The target was a Vibrio protein containing a 4-fold beta flower domain. The binding site spanned strands bearing acidic and aromatic side chains and the loops beside them, and the binder was a nanobody (VHH).

Target sequence: MKSVWTWSGKSLGYIDGEDLWTNKGKHIGKFYEGEIYCSKGTYIGEIMDGERLIYCQEKKHLKSAPFRPYKDQATIKACNDFAGYAMYTGYQGFPDVAQN

Starting nanobody: EVQLVESGGGLVQPGGSLRLSCAASGFTFKFFRMSWVRQAPGKGLEWIGRIIYDGKTKYNPSLESLVTISRDNSKNTLYLQMNSLRAEDTATYYCARVLYVSMGEPGISDLDVWGQGTTVTVSS

Predicted complex (target, then binder):
């Protein structure tokens, strides 16, 4: 499992195979070729700089096939937070709805 | 006004090679996957392959040995290189922008914007 943080540096969860999980054990997304999609098949963001989640505004219309989320897993201990990164033009933070 | 304009089609002899170009405008080309599709006279659409923004490709297995897809993000241009052309490669060739990202087999239903096409004729 590989830990991931938001662009602002907050511990979010982990990657297990092609799946994105929160620290609360919720399956919130699937990776396809570096981009993350929620269960409804909507683009919700991507990894930049190896371990940080970010959202590209121009990709908001990208779609995937919908999927059924896996069952909730056990809550895990959050990693230590990092300092935030400066935001790029055309990008924004990983969506709050995807962090639920 | 998203636009895709293919060029480079024409008459070519069997065994020859041809490079098609697709000029993109009206969107940020480097953020999109792009695809090539062809349609032989009297036949259905045949998906050729797709390329993601970093140059990684996936091809129709039946065409993989004949074609190479590339892109130049600084020029907003998509390319299709075709080699060892045969009469059955005679078709209209379309470039298209990928909207739907599939976890399964990529295909024609994934594409939202199409060019007008450029015609390639392979004849002796």
């Amino acid at each position: 499992m590989k830990s991931v943080w938001t662009w602002s540096g907050k511990s979010l969860g982990y990657i297990d195979g092609e799946d994105l999980w929160t620290n609360k054990g919720k399956h919130i997304g699937k990776f396809y070729e570096g981009e993350i999609y929620c269960s409804k098949g909507t683009y919700i963001g991507e990894i930049m700089d190896g371990e940080r989640l970010i959202y590209c505004q121009e990709k908001k219309h990208l779609k995937s096939a919908p999927f059924r989320p896996y069952k909730d897993q056990a809550t895990i201990k959050a990693c230590n937070d990092f300092a935030g990164y400066a935001m790029y033009t055309g990008y924004q933070g990983f969506p709050d709805v995807a962090q639920n | 006004e998203v636009q895709l304009v293919e060029s480079g089609g024409g008459l070519v002899q069997p065994g020859g090679s041809l490079r098609l170009s697709c000029a993109a405008s009206g969107f940020t080309f480097k953020f999109f996957r792009m695809s090539w599709v062809r349609q032989a006279p009297g036949k259905g659409l045949e998906w050729i392959g797709r390329i993601i923004y970093d140059g990684k490709t996936k091809y129709n297995p039946s065409l993989e040995s004949l074609v190479t897809i590339s892109r130049d993000n600084s020029k907003n241009t998509l390319y299709l290189q075709m080699n060892s052309l045969r009469a059955e490669d005679t078709a209209t060739y379309y470039c298209a922008r990928v909207l739907y990202v599939s976890m399964g087999e990529p295909g024609i239903s994934d594409l939202d914007v199409w060019g007008q096409g450029t015609t390639v004729t392979v004849s002796s």

Residues were numbered sequentially along each chain, without an antibody numbering scheme. All structures and effects described here were predicted computationally and were not verified by measurement.

In the starting model, binder Thr28 hydrogen-bonded to target Glu58, while binder Arg33 formed salt bridges with target Glu33 and Glu35. CDR2 also met target Glu33, and CDR3 lay against target Tyr32, Tyr37, His61 and Lys63. Each round altered the best design so far, called the working design.

In round 1, with Leu99Tyr in CDR3, the complex was predicted to be much more stable. Leucine had rested against target His61, whereas tyrosine lay against target Lys63 and made a backbone-to-backbone hydrogen bond with it. Binder Phe32 also gained contact with target Leu62, and binder Tyr100 with target Ala65. Because the new bond joined main-chain atoms, the aromatic side chain probably helped by seating the loop differently. The swap was carried forward.

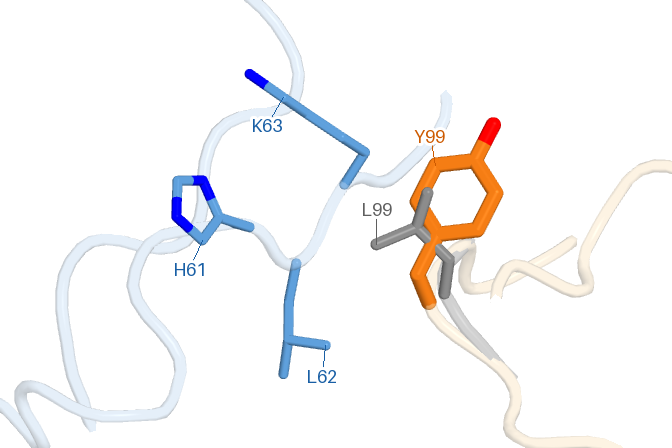
Leu99Tyr is shown with the old side chain in gray, the new one in orange, and target His61, Leu62 and Lys63 in blue. Dashes in these pictures mark polar contacts in a single prediction; the description keeps to bonds found in a majority of the models.

In round 2, Phe31Asn/Tyr53Phe was predicted to enhance affinity relative to the working design. In CDR1, Phe31 had covered target Cys56, Glu58 and Lys59, and the smaller asparagine retained only Lys59. In CDR2, Tyr53 had only grazed target Glu33, but phenylalanine settled against both Glu33 and Glu35. Binder Arg33 added a hydrogen bond to the backbone of target Tyr32. This round could not separate the two swaps, and both were kept.

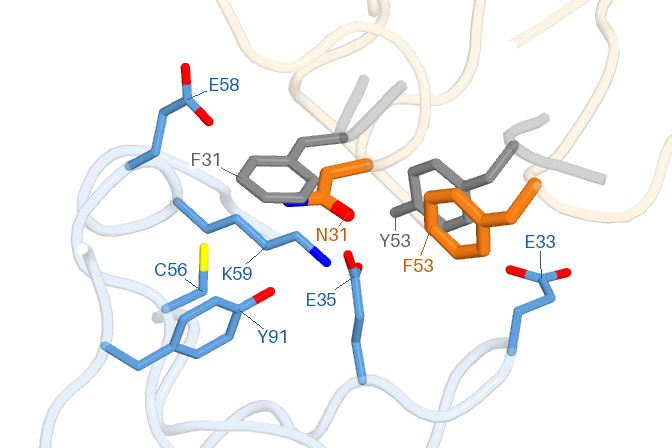
Phe31Asn/Tyr53Phe is shown with target Glu33, Glu35, Cys56, Glu58, Lys59 and Tyr91.

In round 3, the computed effect of Phe53Leu/Tyr100Arg on binding was strongly unfavorable. Leucine only brushed target Glu35 and Lys59, giving up the ring's packing. Binder Tyr100 had lain along target Lys63, Ser64 and Ala65 and hydrogen-bonded to the Ala65 backbone, while arginine touched Lys63 alone. Either lost ring could have been responsible, and neither swap was kept.

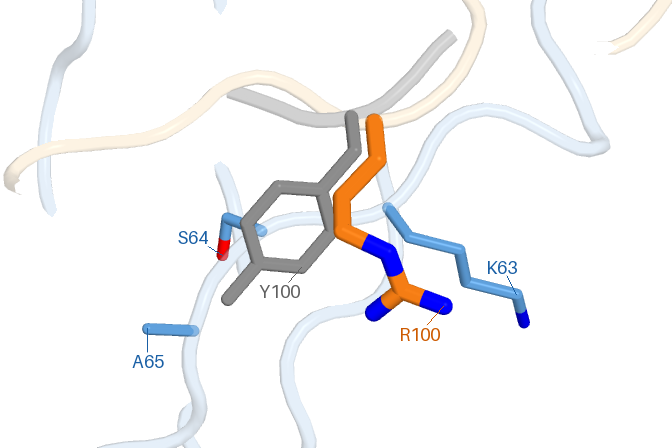
Tyr100Arg is shown with target Lys63, Ser64 and Ala65.

In round 4, once the binder acquired Val101Trp, the modelled complex was far less stable. This CDR3 valine had fitted against target Tyr32 and Tyr37 while its backbone paired with that of target Lys63. The tryptophan variant could not be placed reliably, so its contacts were unknown, but the large indole plausibly did not fit the space. Valine stayed.

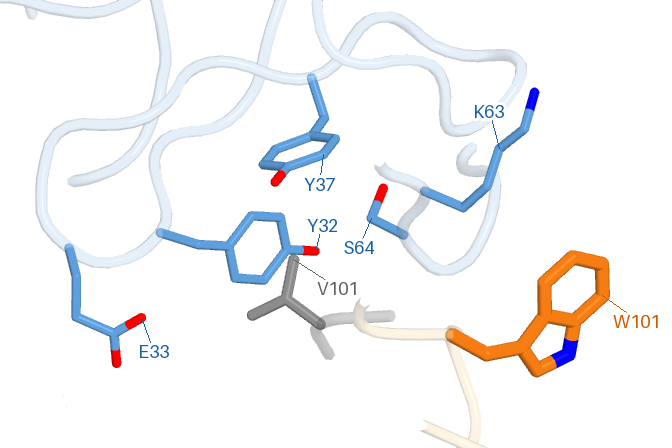
Val101Trp is overlaid on the earlier design's pose, with target Tyr32, Glu33, Tyr37, Lys63 and Ser64.

In round 5, Asn31Asp was predicted to reduce affinity sharply. Asparagine's packing against target Lys59 gave way to a hydrogen bond from the binder backbone to that lysine. The two side chains are nearly the same size, which pointed to the added negative charge, perhaps poorly tolerated near target Glu58. Asparagine was retained.

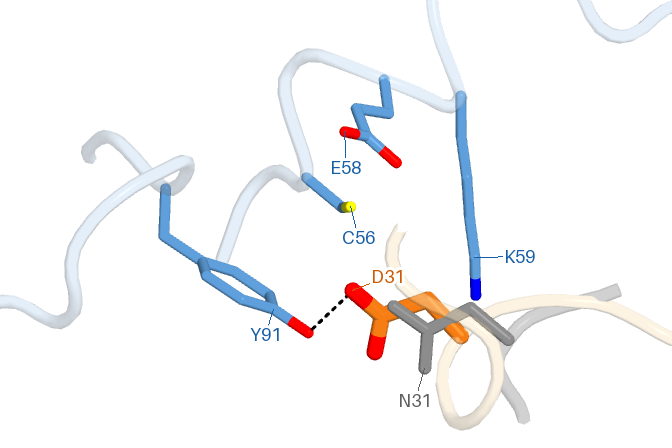
Asn31Asp is shown with target Cys56, Glu58, Lys59 and Tyr91.

In round 6, Phe27Ala had a strongly unfavorable predicted effect on binding. Both side chains made only glancing contact with target Glu58, but the surroundings shifted. Binder Asn31 gained contacts with target Cys56 and Glu58, and binder Arg33 moved its hydrogen bond from the backbone of target Tyr32 to that of Glu33. Binder Phe32 and Ile52 lost their packing against target Glu58 and Glu33, respectively. Phe27, which probably supported the shape of CDR1, was left in place.

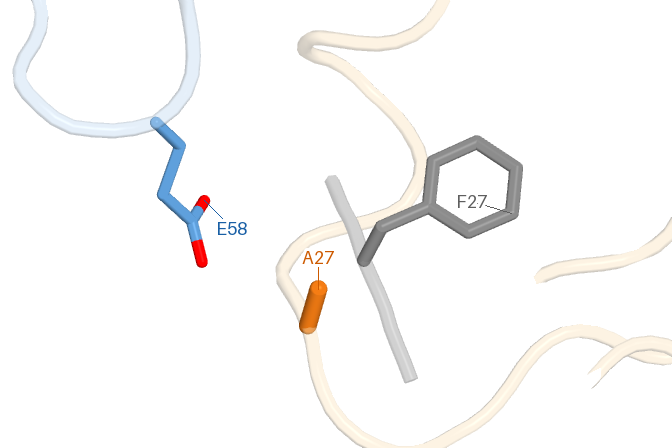
Phe27Ala is shown with target Glu58.

In round 7, a binder carrying Ser102Met was expected to form a much less stable complex. Serine had lightly touched target Tyr32, methionine found no consistent contact, and binder Tyr99 lost its packing against target Lys63. The longer side chain may have disturbed the seating of CDR3. The swap was dropped.

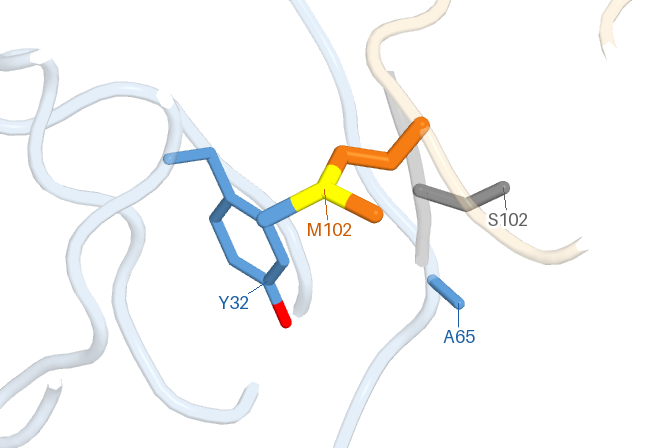
Ser102Met is shown with target Tyr32 and Ala65.

In round 8, Asn31Tyr/Tyr100Asn lowered predicted affinity relative to the working design. Binder Tyr31 spread across target Cys56, Glu58, Lys59 and Tyr91 and hydrogen-bonded to Tyr91. Binder Asn100, however, kept only target Lys63, losing the packing against Ser64 and Ala65 and the bond to the Ala65 backbone. The loss in CDR3 may have outweighed the added CDR1 contacts, although neither swap was isolated. Both were discarded.

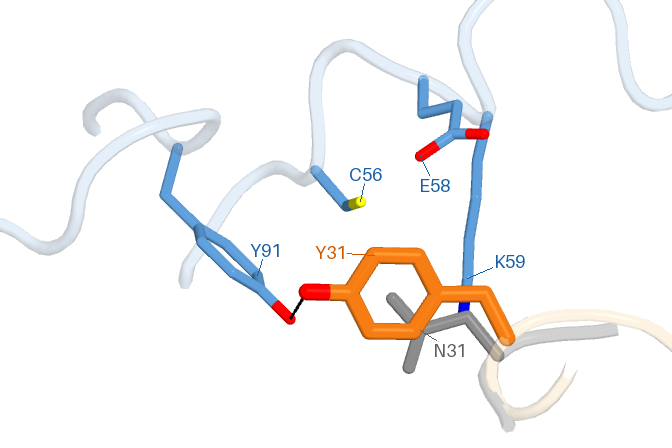
Asn31Tyr is shown with target Cys56, Glu58, Lys59 and Tyr91.

In round 9, the modelled effect of Ser102Glu on binding was highly unfavorable. Like methionine, glutamate gave up serine's light touch on target Tyr32 without finding a lasting partner, and binder Tyr99 again lost its packing against target Lys63. The same response to a neutral and a charged residue suggested that size or loop geometry mattered more than charge. Serine remained.

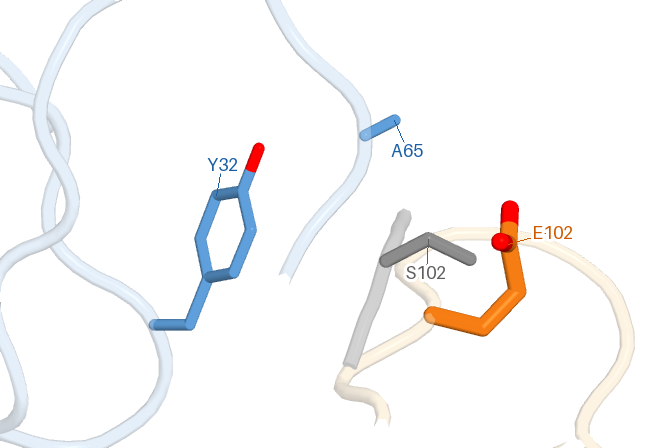
Ser102Glu is shown with target Tyr32 and Ala65.

In round 10, with Phe53Tyr, the complex was computed to be far less stable. The restored hydroxyl hydrogen-bonded to target Glu35 and the ring still lay against that residue, but packing against target Glu33 was lost. The new bond probably did not repay the lost packing and the cost of stripping water from the polar groups. This reversal indicated that Phe53 had contributed in round 2, and it was retained.

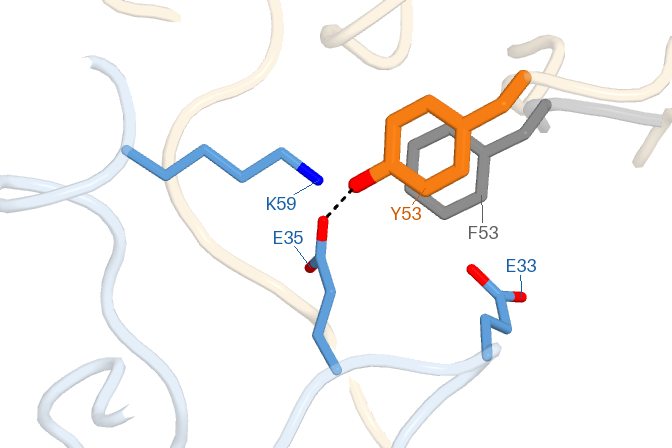
Phe53Tyr is shown with target Glu33, Glu35 and Lys59.

In round 11, Met103Arg was predicted to enhance affinity. Methionine had simply rested on target Tyr32. Arginine preserved that contact, formed a salt bridge with target Glu18 and hydrogen-bonded to the backbone of target Phe31. Its long stem and charged tip apparently served both the aromatic surface and the acid beyond it, outweighing the nearby positive charge of target Lys30. The swap joined the working design.

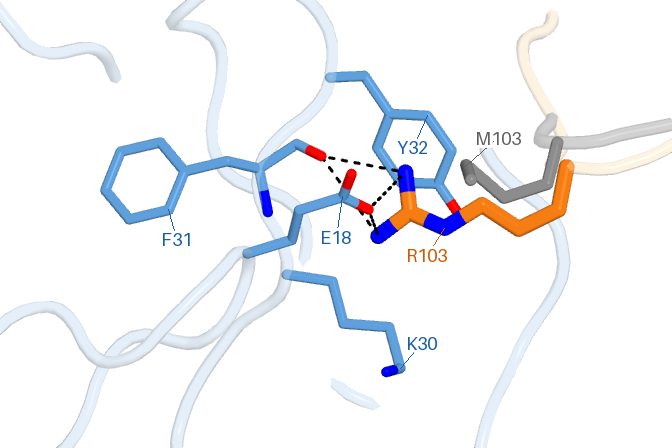
Met103Arg is shown with target Glu18, Lys30, Phe31 and Tyr32.

In round 12, Ile52Ala had a strongly adverse computed effect on binding. Isoleucine had pressed against target Glu33, which alanine scarcely reached. Binder Phe53 also lost its contact with that glutamate, binder Arg33 its bond to the backbone of target Tyr32, and binder Val101 a backbone bond with target Ala65. The branched side chain likely braced neighboring parts of the interface, and it was kept.

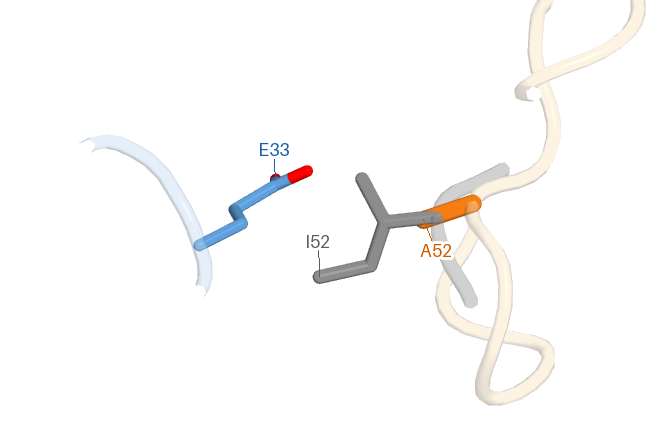
Ile52Ala is shown with target Glu33.

In round 13, with Arg33Met in the binder, the complex was expected to be much less stable. Arginine had bridged target Glu33 and Glu35 and bonded to the backbone of target Tyr32. No dependable binding arrangement emerged for the variant, plausibly because uncharged methionine could supply none of those interactions. The working design was unchanged.

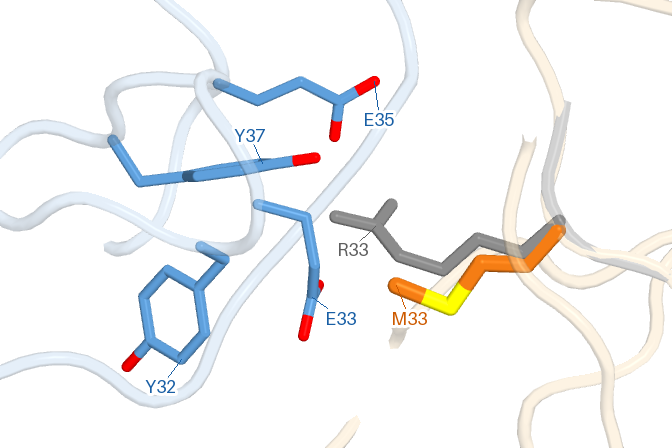
Arg33Met is overlaid on the earlier design's pose, with target Tyr32, Glu33, Glu35 and Tyr37.

In round 14, Asn31Glu greatly reduced predicted affinity. Glutamate still lay against target Lys59, formed a salt bridge with it and hydrogen-bonded to target Tyr91. However, it approached the like charge of target Glu46 and lacked the backbone bond that Asn31 by then made to Lys59. Binder Phe53 also lost target Glu33, and binder Val101 its backbone bond with target Ala65. Together with the aspartate result, this suggested that nearby acids made the position a poor place for negative charge. The swap was rejected.

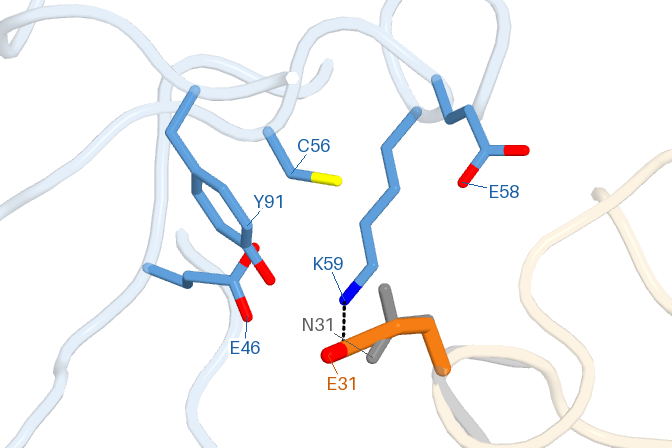
Asn31Glu is shown with target Glu46, Cys56, Glu58, Lys59 and Tyr91.

In round 15, the predicted effect of Phe32Tyr/Ser102Asp on binding was strongly unfavorable. The binder's new tyrosine kept phenylalanine's contact with target Glu58 and added His61. Aspartate lost serine's faint contacts with target Tyr32 and Ala65 and formed no persistent ones. The earlier results at position 102 made aspartate the likelier cause, but the pairing left this unresolved. Neither swap was adopted.

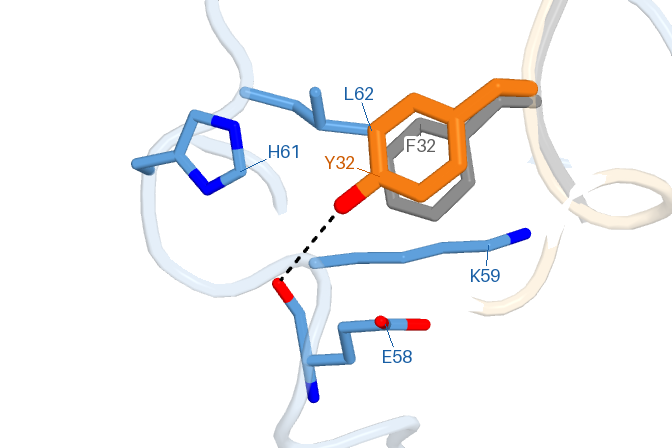
Phe32Tyr is shown with target Glu58, Lys59, His61 and Leu62.

In round 16, with Phe53Tyr now introduced alongside Arg103, the modelled complex was less stable. Tyrosine again hydrogen-bonded to target Glu35, this time packing against neither Glu33 nor Glu35. The preference for a ring without the hydroxyl thus held in both backgrounds, and phenylalanine stayed.

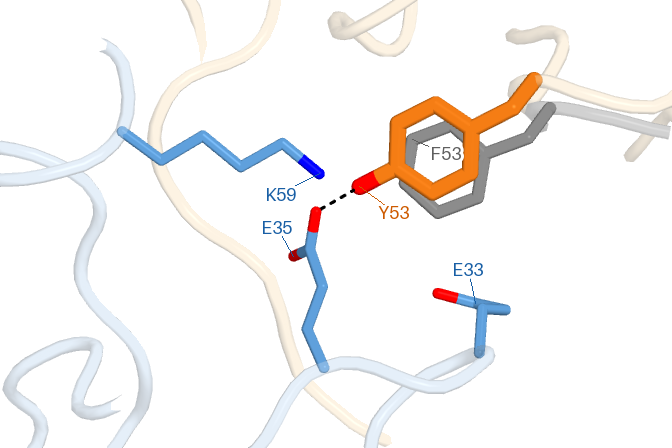
Phe53Tyr is shown with target Glu33, Glu35 and Lys59.

In round 17, Arg33Lys was predicted to reduce affinity sharply. Lysine kept the salt bridges with target Glu33 and Glu35 and the bond to the target Tyr32 backbone. It also packed against Glu33, which gained a salt bridge from binder Arg50. Yet binder Phe53 lost contact with that glutamate, and binder Arg103 lost its bond to the backbone of target Phe31. These changes did not readily explain so large a drop, although arginine's broad, flat tip may have organized the site better. Arginine was retained.

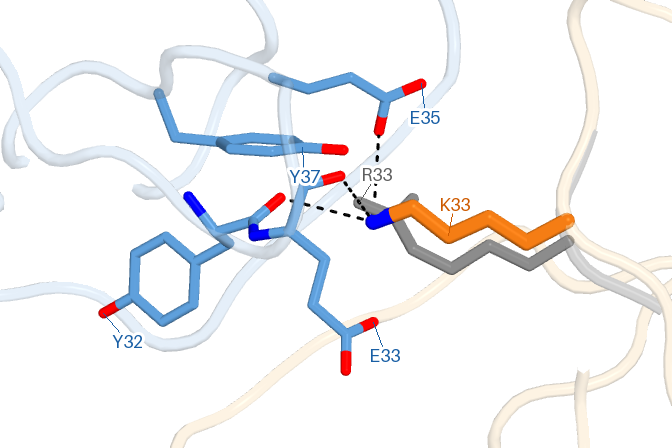
Arg33Lys is shown with target Tyr32, Glu33, Glu35 and Tyr37.

The best design overall carried Phe31Asn/Tyr53Phe/Leu99Tyr/Met103Arg. It was predicted to bind far better than the starting nanobody, and its interface was modelled with confidence.

Final nanobody: EVQLVESGGGLVQPGGSLRLSCAASGFTFKNFRMSWVRQAPGKGLEWIGRIIFDGKTKYNPSLESLVTISRDNSKNTLYLQMNSLRAEDTATYYCARVYYVSRGEPGISDLDVWGQGTTVTVSS

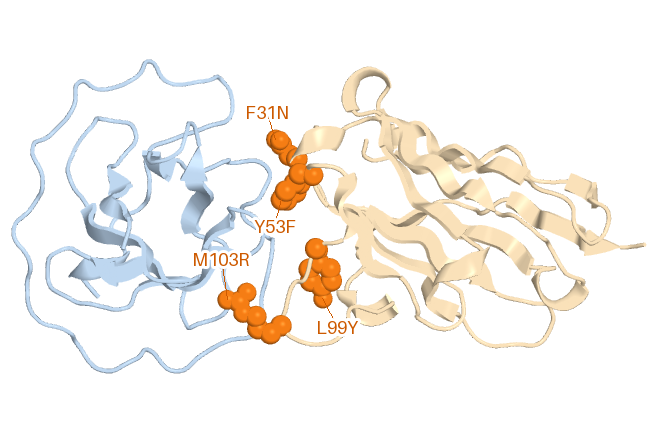
The final complex is shown with the target in pale blue, the binder in pale orange, and the side chains that differ from the start as orange spheres.

Overall, the predictions favored a binder that met target Glu33 and Glu35 with arginine at position 33, supported by branched Ile52 and the plain aromatic ring of Phe53. In CDR3 they favored tyrosines at 99 and 100 and a compact valine at 101, which together followed the target backbone from Lys63 to Ala65, although Tyr100 was only ever replaced in paired swaps. A small serine suited position 102, and arginine at 103 linked target Tyr32 and Glu18. In CDR1, Thr28, neutral Asn31 and Phe32 met target Glu58 and Lys59, with Phe27 as a likely structural support. The predictions argued against acids at 31, methionine or even lysine at 33, a ring hydroxyl at 53, alanine at 27 or 52, and bulkier side chains at 101 or 102.